The target is a VapC family toxin from a type II toxin-antitoxin system of Thermoproteota, or possibly one domain of it. Its binding site lies along an exposed strand edge and the neighbouring helices and loops, and the minibinder addressing it has 94 residues. All structures and binding outcomes described here come from computation, not measurement.

Target sequence: MFTVVEYPPSLKYVPEVIYPTKRDYALAIKWQVMLRKRGSPLPAVDLLIAAIAFNRGMELVTLDKHFEAVKQVEPQLRIVNRV

Starting binder: HSIEKAIRAAIKATTKIIEILLRRASRSRRRGRRVLIAVTFPVPDPHDGRPHFETIVFEVPIPPGGGARRILRRILKVAKDALKKMIKEILKKQ

Here is the predicted structure of the unmutated complex.
């Protein structure tokens, strides 16, 4: 469960509201199964966020380093956490 | 006090993330992209006061060229106000 920021209408580059899809949930479940086998499970919300970024071709920008565990099972996920 | 702590933590994390994006935009001017920012911050559990974590997610468009810095700075200003509202709503519902 996570909260999506809505931008005011005056911002020229308004992002779309993010709604998780069945594909996002399915991918997050798949990753959790794989991560549990490796001893590195993550919170379900974090996996859903990473799945959204991956399925939509976005870089995931976060200071939370435990997202790096997803790369063990999905090396193509792009994570930015420093310059 | 606990609400204020959560707001400060979320704003601090968001500011650091936007600074990362600002510095990366200065190095890369090739093409536009969209990034997903995830900000995780501790929130006290209303039952026992132990922290649990909430995450707020932003989709941020980054245009190509020199406009990225101005857009990112405007997004930071908007994000601070939005974070205050959203965190208050989250804690109010608890």
């Amino acid at each position: 469960m996570f909260t999506v920021v809505e931008y005011p209408p005056s911002l020229k580059y308004v992002p779309e509201v993010i709604y998780p899809t069945k594909r996002d949930y399915a991918l997050a479940i798949k990753w959790q199964v794989m991560l549990r086998k490796r001893g590195s499970p993550l919170p379900a919300v974090d996996l859903l966020i990473a799945a959204i970024a991956f399925n939509r071709g976005m870089e995931l920008v976060t200071l939370d380093k435990h997202f790096e565990a997803v790369k063990q099972v999905e090396p193509q996920l792009r994570i930015v956490n420093r310059v | 006090h606990s609400i204020e702590k959560a707001i400060r933590a979320a704003i601090k994390a968001t500011t650091k993330i936007i600074e990362i994006l600002l510095r990366r935009a200065s190095r890369s001017r090739r093409r536009g992209r969209r990034v997903l920012i995830a900000v995780t911050f501790p929130v006290p559990d209303p039952h026992d006061g132990r922290p649990h974590f909430e995450t707020i997610v932003f989709e941020v468009p980054i245009p190509p060229g020199g406009g990225a810095r101005r857009i990112l700075r405007r997004i930071l200003k908007v994000a601070k106000d939005a974070l205050k509202k959203m965190i208050k709503e989250i804690l109010k519902k608890q």

In the starting model, the binder's first strand pairs with the target backbone at Glu59 and Val61, while its first helix covers target Val61, Leu63 and Val80 to Val83. The second strand reaches target Ile49 and the N-terminal segment, where the second helix also rests. Substitutions are always in the binder, and each mutant is built from and compared with the reference, the best design up to that point.

The first mutant has methionine in place of Leu21, a first-helix residue resting on target Val61, and valine in place of Pro63, a loop residue with no lasting contact. Should both be made, recognition of the target is predicted to deteriorate sharply. No reliable complex emerges. Methionine may fit Val61 poorly, or the loop may need proline's rigidity.

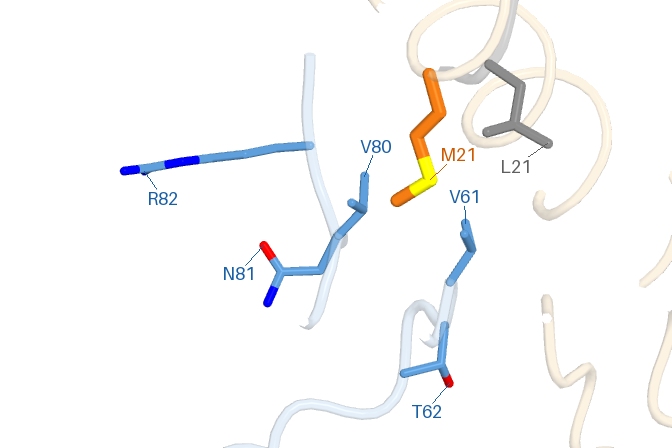
Methionine in place of Leu21, overlaid on the reference pose near target Val61 and Val80, with the old side chain gray, the new one orange and target residues blue. These views use one predicted model apiece and draw its polar contacts as dashes; the text goes by what most predictions agree on, which may be fewer bonds.

Leucine is next put in place of Lys16, which lies against target Leu63 from the first helix. With it, the target is predicted to be engaged less well than by the reference. Leucine keeps the contact, but binder Arg24 gives up target Val83 and its hydrogen bond to the Arg82 backbone, pairing with target Glu59 instead. A long side chain with a charged tip may suit this position better than a branched hydrocarbon.

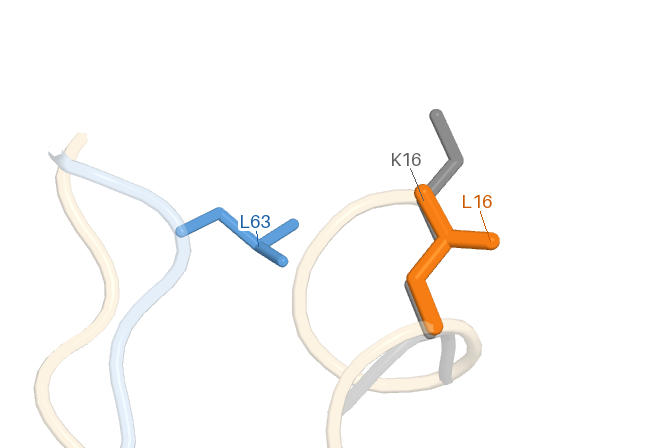
Leucine in place of Lys16, beside target Leu63.

Another mutant alters both strands, with tyrosine in place of Arg34, valine in place of Glu54 and tyrosine in place of Val57. Arg34 contacts target Met58, Glu54 grazes target Met1, and Val57 meets target Phe2 and Ile49 while pairing with the Thr3 backbone. The modelled complex appears far less stable than the reference, and its arrangement is uncertain. A ring at 57 may crowd the target, though no substitution is isolated.

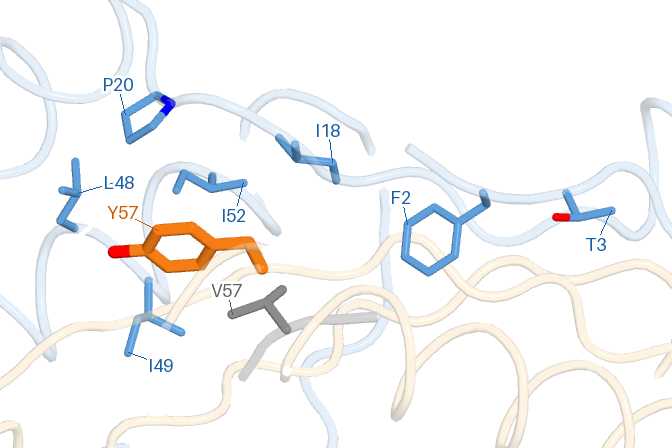
Tyrosine in place of Val57, among target Phe2, Thr3 and Ile49.

Leucine in place of Ile17 is combined with serine in place of Arg30 and alanine in place of Glu59. Ile17 touches target Val61 and Leu63, Arg30 has no regular partner, and binder Glu59 touches target Met58. This binder is predicted to grip about as well as the reference. It repositions, with Leu17 on target Val61 and Thr62, Ser30 hydrogen-bonding to target Glu59, and Ala59 pairing with the target's Glu16 backbone. Binder Ala38 loses its hydrogen bonds, so gains and losses may cancel.

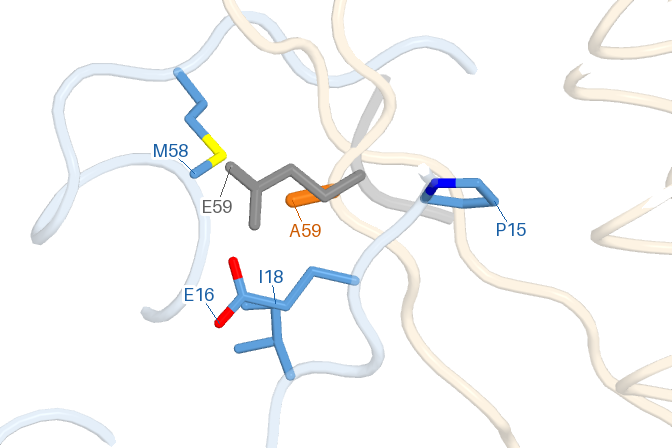
Alanine in place of binder Glu59, near target Glu16, Ile18 and Met58.

The next mutant carries valine in place of Ala13, alanine in place of Arg23 and alanine in place of Val60. In the first helix, Ala13 only brushes target Leu63 and Arg23 leans on target Val83; Val60 has no regular contact. The set is predicted to stabilize binding and becomes the reference. Val13 now sits against Leu63, Ala23 still meets Val83, and binder Arg27 joins it there. Fuller coverage of these hydrophobic residues is a plausible cause, although the credit cannot be divided.

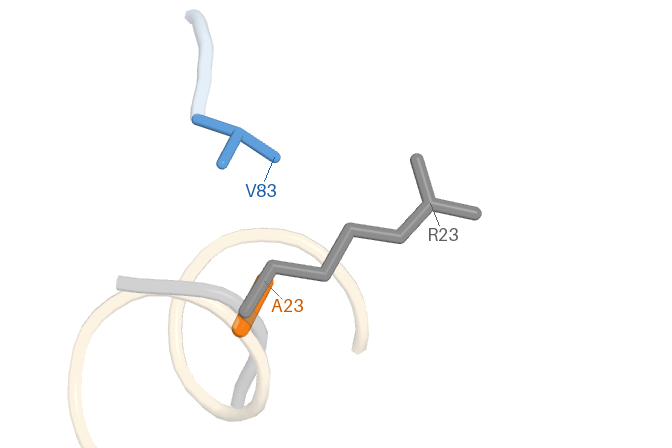
Alanine in place of Arg23, beside target Val83.

Threonine in place of Val13 and phenylalanine in place of Ile17 alter two residues that cover target Leu63, the latter also touching Val61. Together they are expected to lower affinity greatly. The binder cannot be placed with confidence, perhaps because a hydroxyl suits this hydrophobic patch poorly or the ring is too large.

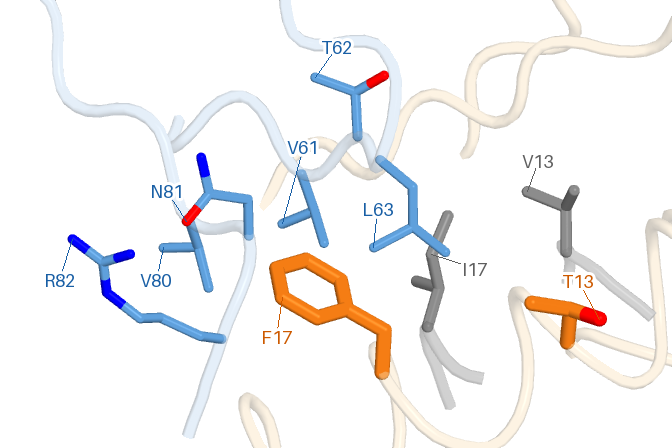
Threonine in place of Val13 and phenylalanine in place of Ile17, overlaid on the reference pose by target Val61 and Leu63.

Valine is then put in place of Ile20, which lies against target Arg82 and Val83. Should this one methyl group be removed, predicted recognition deteriorates severely. Val20 keeps both partners, but the binder moves, Arg24 loses its bond to the target's Arg82 backbone, and Arg27 leaves Val83. Isoleucine's full length probably helps seat the helix against the target's C-terminus.

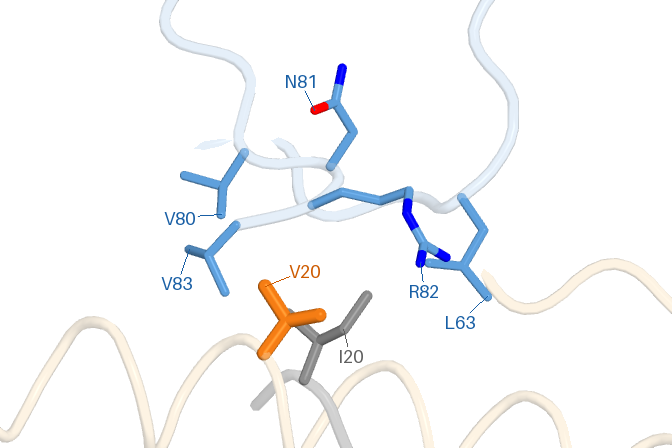
Valine in place of Ile20, near target Arg82 and Val83.

A further mutant has arginine in place of Phe53, a second-strand residue without a consistent target contact. With arginine there, the target is predicted to be engaged better, and this mutant becomes the reference. Arg53 forms salt bridges with target Asp46 and Asp64, and both hydrogen-bonds to and rests against His66. Its broad, positive guanidinium group evidently complements an acidic site that phenylalanine could not use.

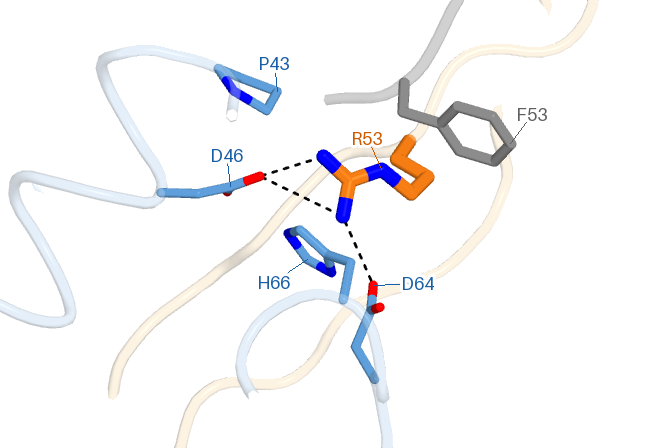
Arginine in place of Phe53, with target Asp46, Asp64 and His66.

Phenylalanine in place of Leu21, the contact with target Val61, is paired with valine in place of Met86, a second-helix residue now without a regular partner. Carrying both, the complex appears much less stable in the prediction, and no dependable binding mode is found. Position 21 may lack room for a ring, though a β-branched valine could also unsettle the second helix.

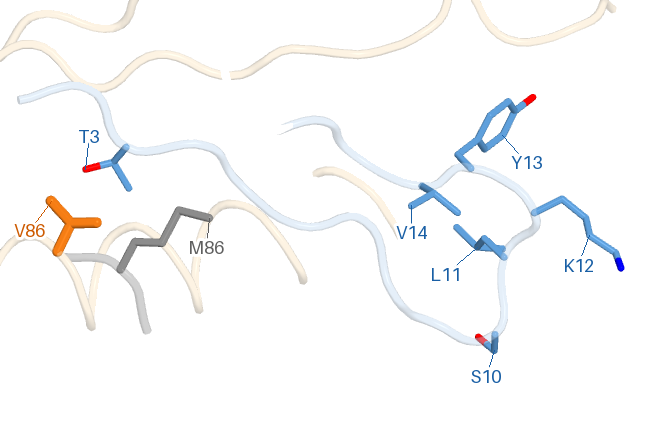
Valine in place of Met86, near target Thr3, Leu11 and Tyr13.

Arginine in place of Lys16, beside target Leu63, comes next, with proline in place of Arg34. Arg34 touches target Met58 and hydrogen-bonds to the backbone of Arg56 and Glu59. This binder is predicted to grip worse. Arg16 retains Leu63 and Pro34 retains Met58 and Glu59, but the Arg56 bond goes. Binder Arg33 also loses its salt bridge with target Glu59 and approaches the like-charged target Arg78, suggesting that proline disturbs this end of the strand.

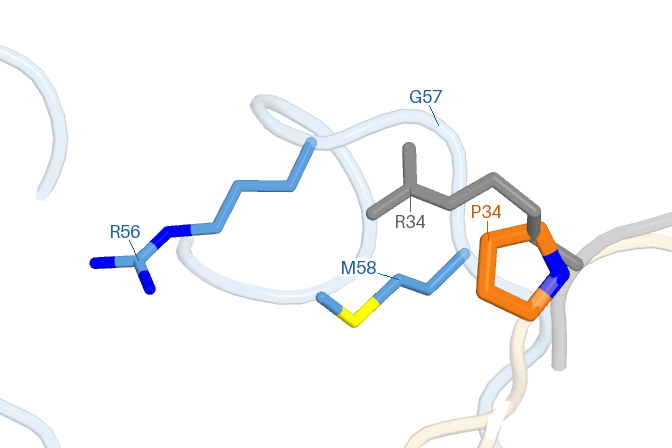
Proline in place of Arg34, beside target Arg56, Gly57 and Met58.

Arginine is introduced in place of Val78, which from the second helix only skims target Pro8 and Leu11. The computed effect on binding is neutral, so the reference stands. The arginine reaches target Tyr13, but this peripheral contact seems to add little.

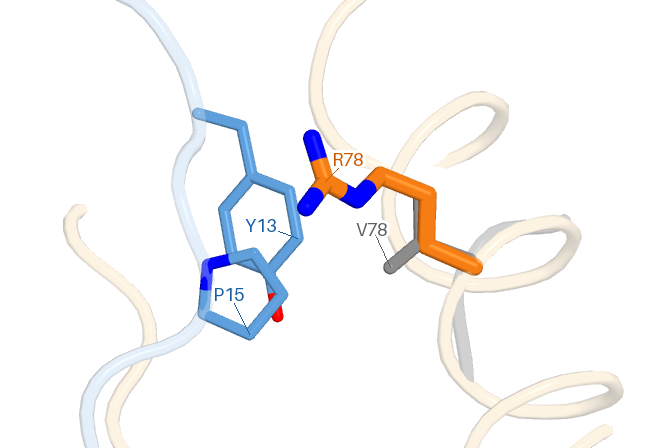
Arginine in place of Val78, with the reference binder overlaid on the new pose near target Tyr13 and Pro15.

The following mutant has asparagine in place of Leu21, lysine in place of Arg53 and glutamine in place of Glu59. These residues respectively contact target Val61, the Asp46, Asp64 and His66 cluster, and Met58. The combination is expected to lower affinity steeply, and yields no credible complex. Asparagine brings polarity to a hydrophobic contact, and lysine bridges carboxylates less readily than arginine; either could be responsible.

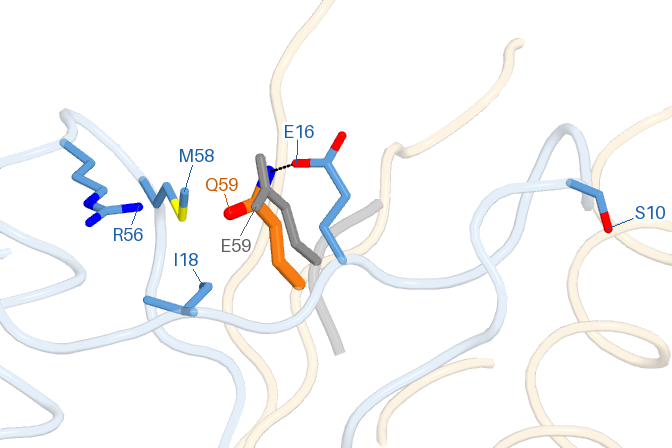
Glutamine in place of binder Glu59, near target Glu16, Ile18 and Met58.

Threonine is tried in place of Met86, which has no persistent contact. Should it be made, recognition is predicted to continue essentially unaltered. Thr86 finds no partner either, and binder Arg53 no longer rests against target His66. Since a β-branched residue is tolerated here, the earlier loss with Phe21 and Val86 more likely arose at 21.

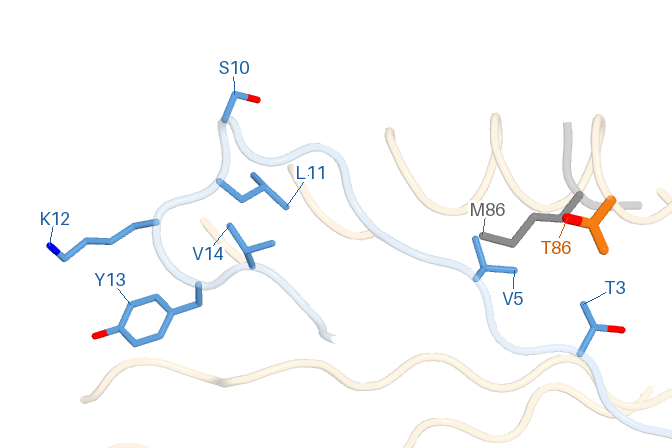
Threonine in place of Met86, near target Thr3, Val5 and Tyr13.

Glutamine in place of Arg34, at target Arg56 to Glu59, accompanies alanine in place of Thr55, which touches target Ile49. With these in place, modelled engagement is weaker than for the reference. The binder shifts: Gln34 keeps only its backbone bond to target Glu59, and Ala55 leaves Ile49 to pair with target Ser10. A new hydrogen bond from binder Thr40 to target Asp64 apparently does not repay the lost side-chain contacts.

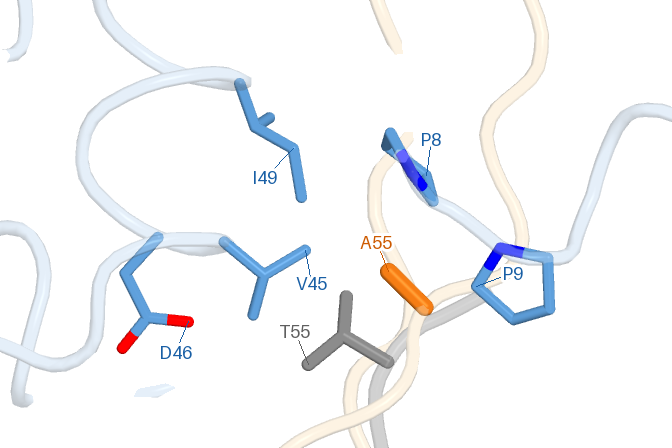
Alanine in place of Thr55, near target Asp46 and Ile49.

Aspartate in place of Val35, a first-strand contact with target Val61, is combined with histidine in place of Phe58 and phenylalanine in place of Arg74, neither of which holds a regular contact. The computed complex appears far less stable, with no well-defined orientation. Burying a charge against Val61 is the likeliest cause, though the others may affect the binder's fold.

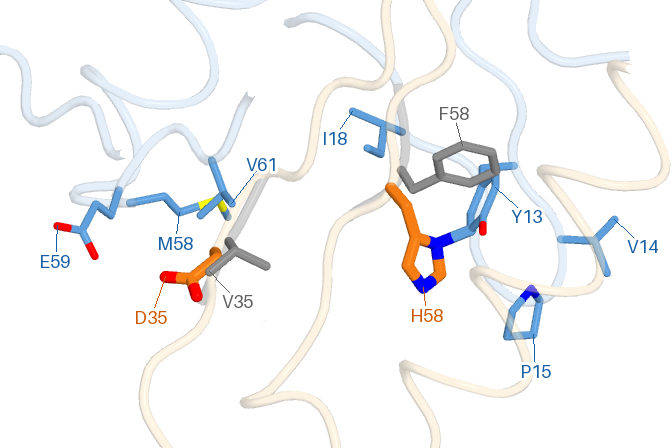
Aspartate in place of Val35 and histidine in place of Phe58, near target Met58, Glu59 and Val61.

Proline is put in place of Val57, which touches target Ile49, and valine in place of Ile71, which now has no stable partner. This binder is predicted to grip better and becomes the reference. Pro57 keeps Ile49, while Val71 makes no lasting contact. Binder Thr55 gains a hydrogen bond to target Asp46 and Ala38 reaches target Phe67, although Arg34 loses its hydrogen bonds and binder Glu59 nears the like-charged target Glu16. Proline may settle the second strand favorably, but its effect is not separated from valine's.

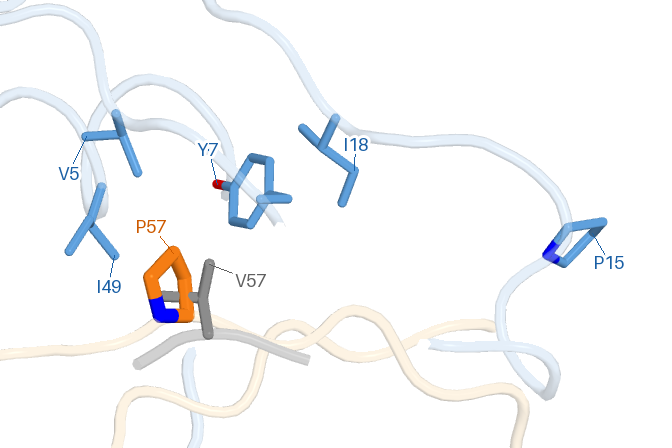
Proline in place of Val57, near target Ile18 and Ile49.

Arginine in place of Lys16, against target Leu63, is now examined alone. It is predicted to be neutral for binding and is not retained. The contact persists, consistent with either long basic residue serving here, and pointing to Pro34 as the liability in the earlier pair.

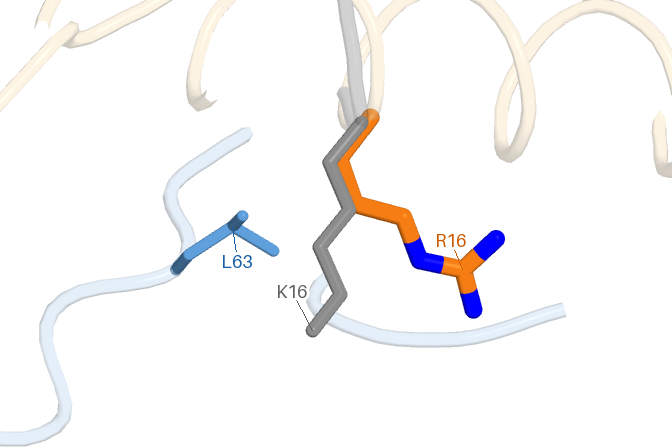
Arginine in place of Lys16, beside target Leu63.

Tyrosine in place of Val35, on target Val61, is paired with leucine in place of Phe58, which lacks a regular partner. They are expected to lower affinity substantially. Tyr35 contacts target Glu59 and Val61, and Leu58 finds target Val17, but the binder is displaced. Its Ala38 and Thr55 lose hydrogen bonds to target Thr62 and Asp46, respectively, perhaps because tyrosine's bulk pushes the strands out of position.

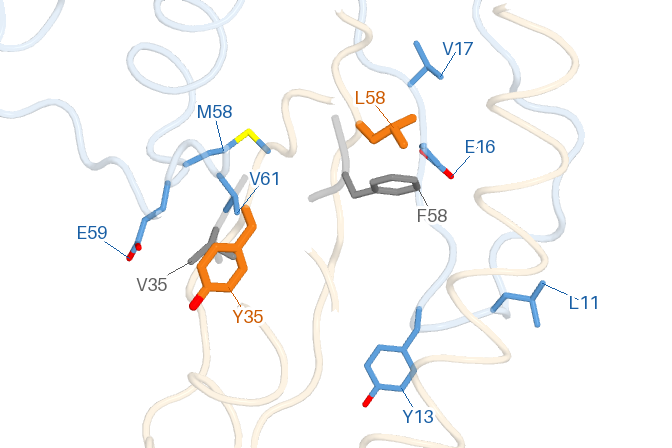
Tyrosine in place of Val35 and leucine in place of Phe58, near target Val17, Glu59 and Val61.

Another mutant has arginine in place of Lys16, proline in place of Glu59 and arginine in place of Val78. Lys16 touches target Leu63, binder Glu59 touches target Ile18 and Met58 near Glu16, and Val78 now touches target Tyr13. Should all be made, predicted recognition stays about the same. Arg16 keeps Leu63, Pro59 meets target Tyr7 and Ile18, and binder Arg78 has no lasting partner. Relief of the repulsion with Glu16 may be offset by lost contacts.

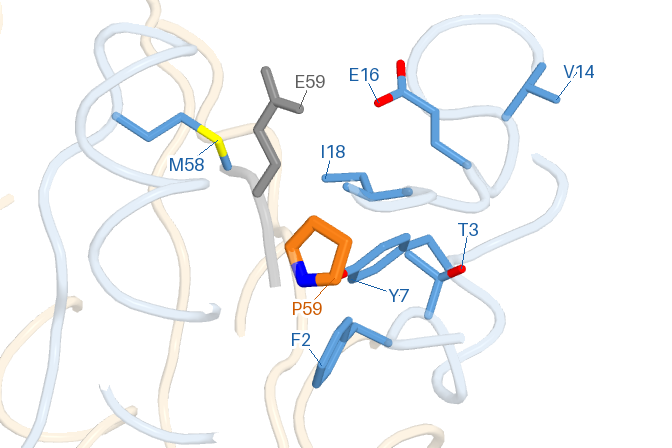
Proline in place of binder Glu59, near target Tyr7, Glu16 and Ile18.

The best design therefore carries Val13, Ala23, Arg53, Pro57, Ala60 and Val71. Its interface is modelled with confidence, and it is predicted to bind far better than the starting binder.

Final binder: HSIEKAIRAAIKVTTKIIEILLARASRSRRRGRRVLIAVTFPVPDPHDGRPHRETIPFEAPIPPGGGARRVLRRILKVAKDALKKMIKEILKKQ

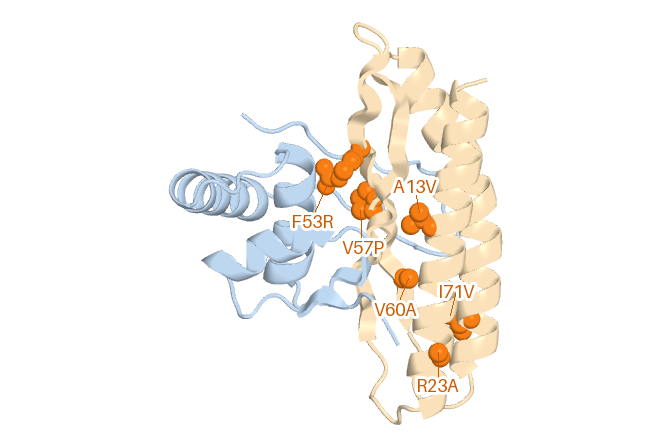
The final complex, with the target pale blue, the binder pale orange and side chains that differ from the start as orange spheres.

The predictions favor a binder that pairs with the target's strand through Leu36 and Ala38 and covers target Val61, Leu63 and the C-terminus with closely fitted aliphatic side chains: Ile17, Ile20, Leu21 and Val35. They also favor arginine at 53 for target Asp46 and Asp64, a long basic residue at 16, retention of Arg24 and Arg34, and compact residues at 55 and 57, threonine and proline, against target Ile49. Binder positions 59, 78 and 86 appear more permissive. They disfavor shortening Ile20 and, on the less direct evidence of combined substitutions, replacing Leu21 or placing aromatic or strongly polar side chains against target Val61.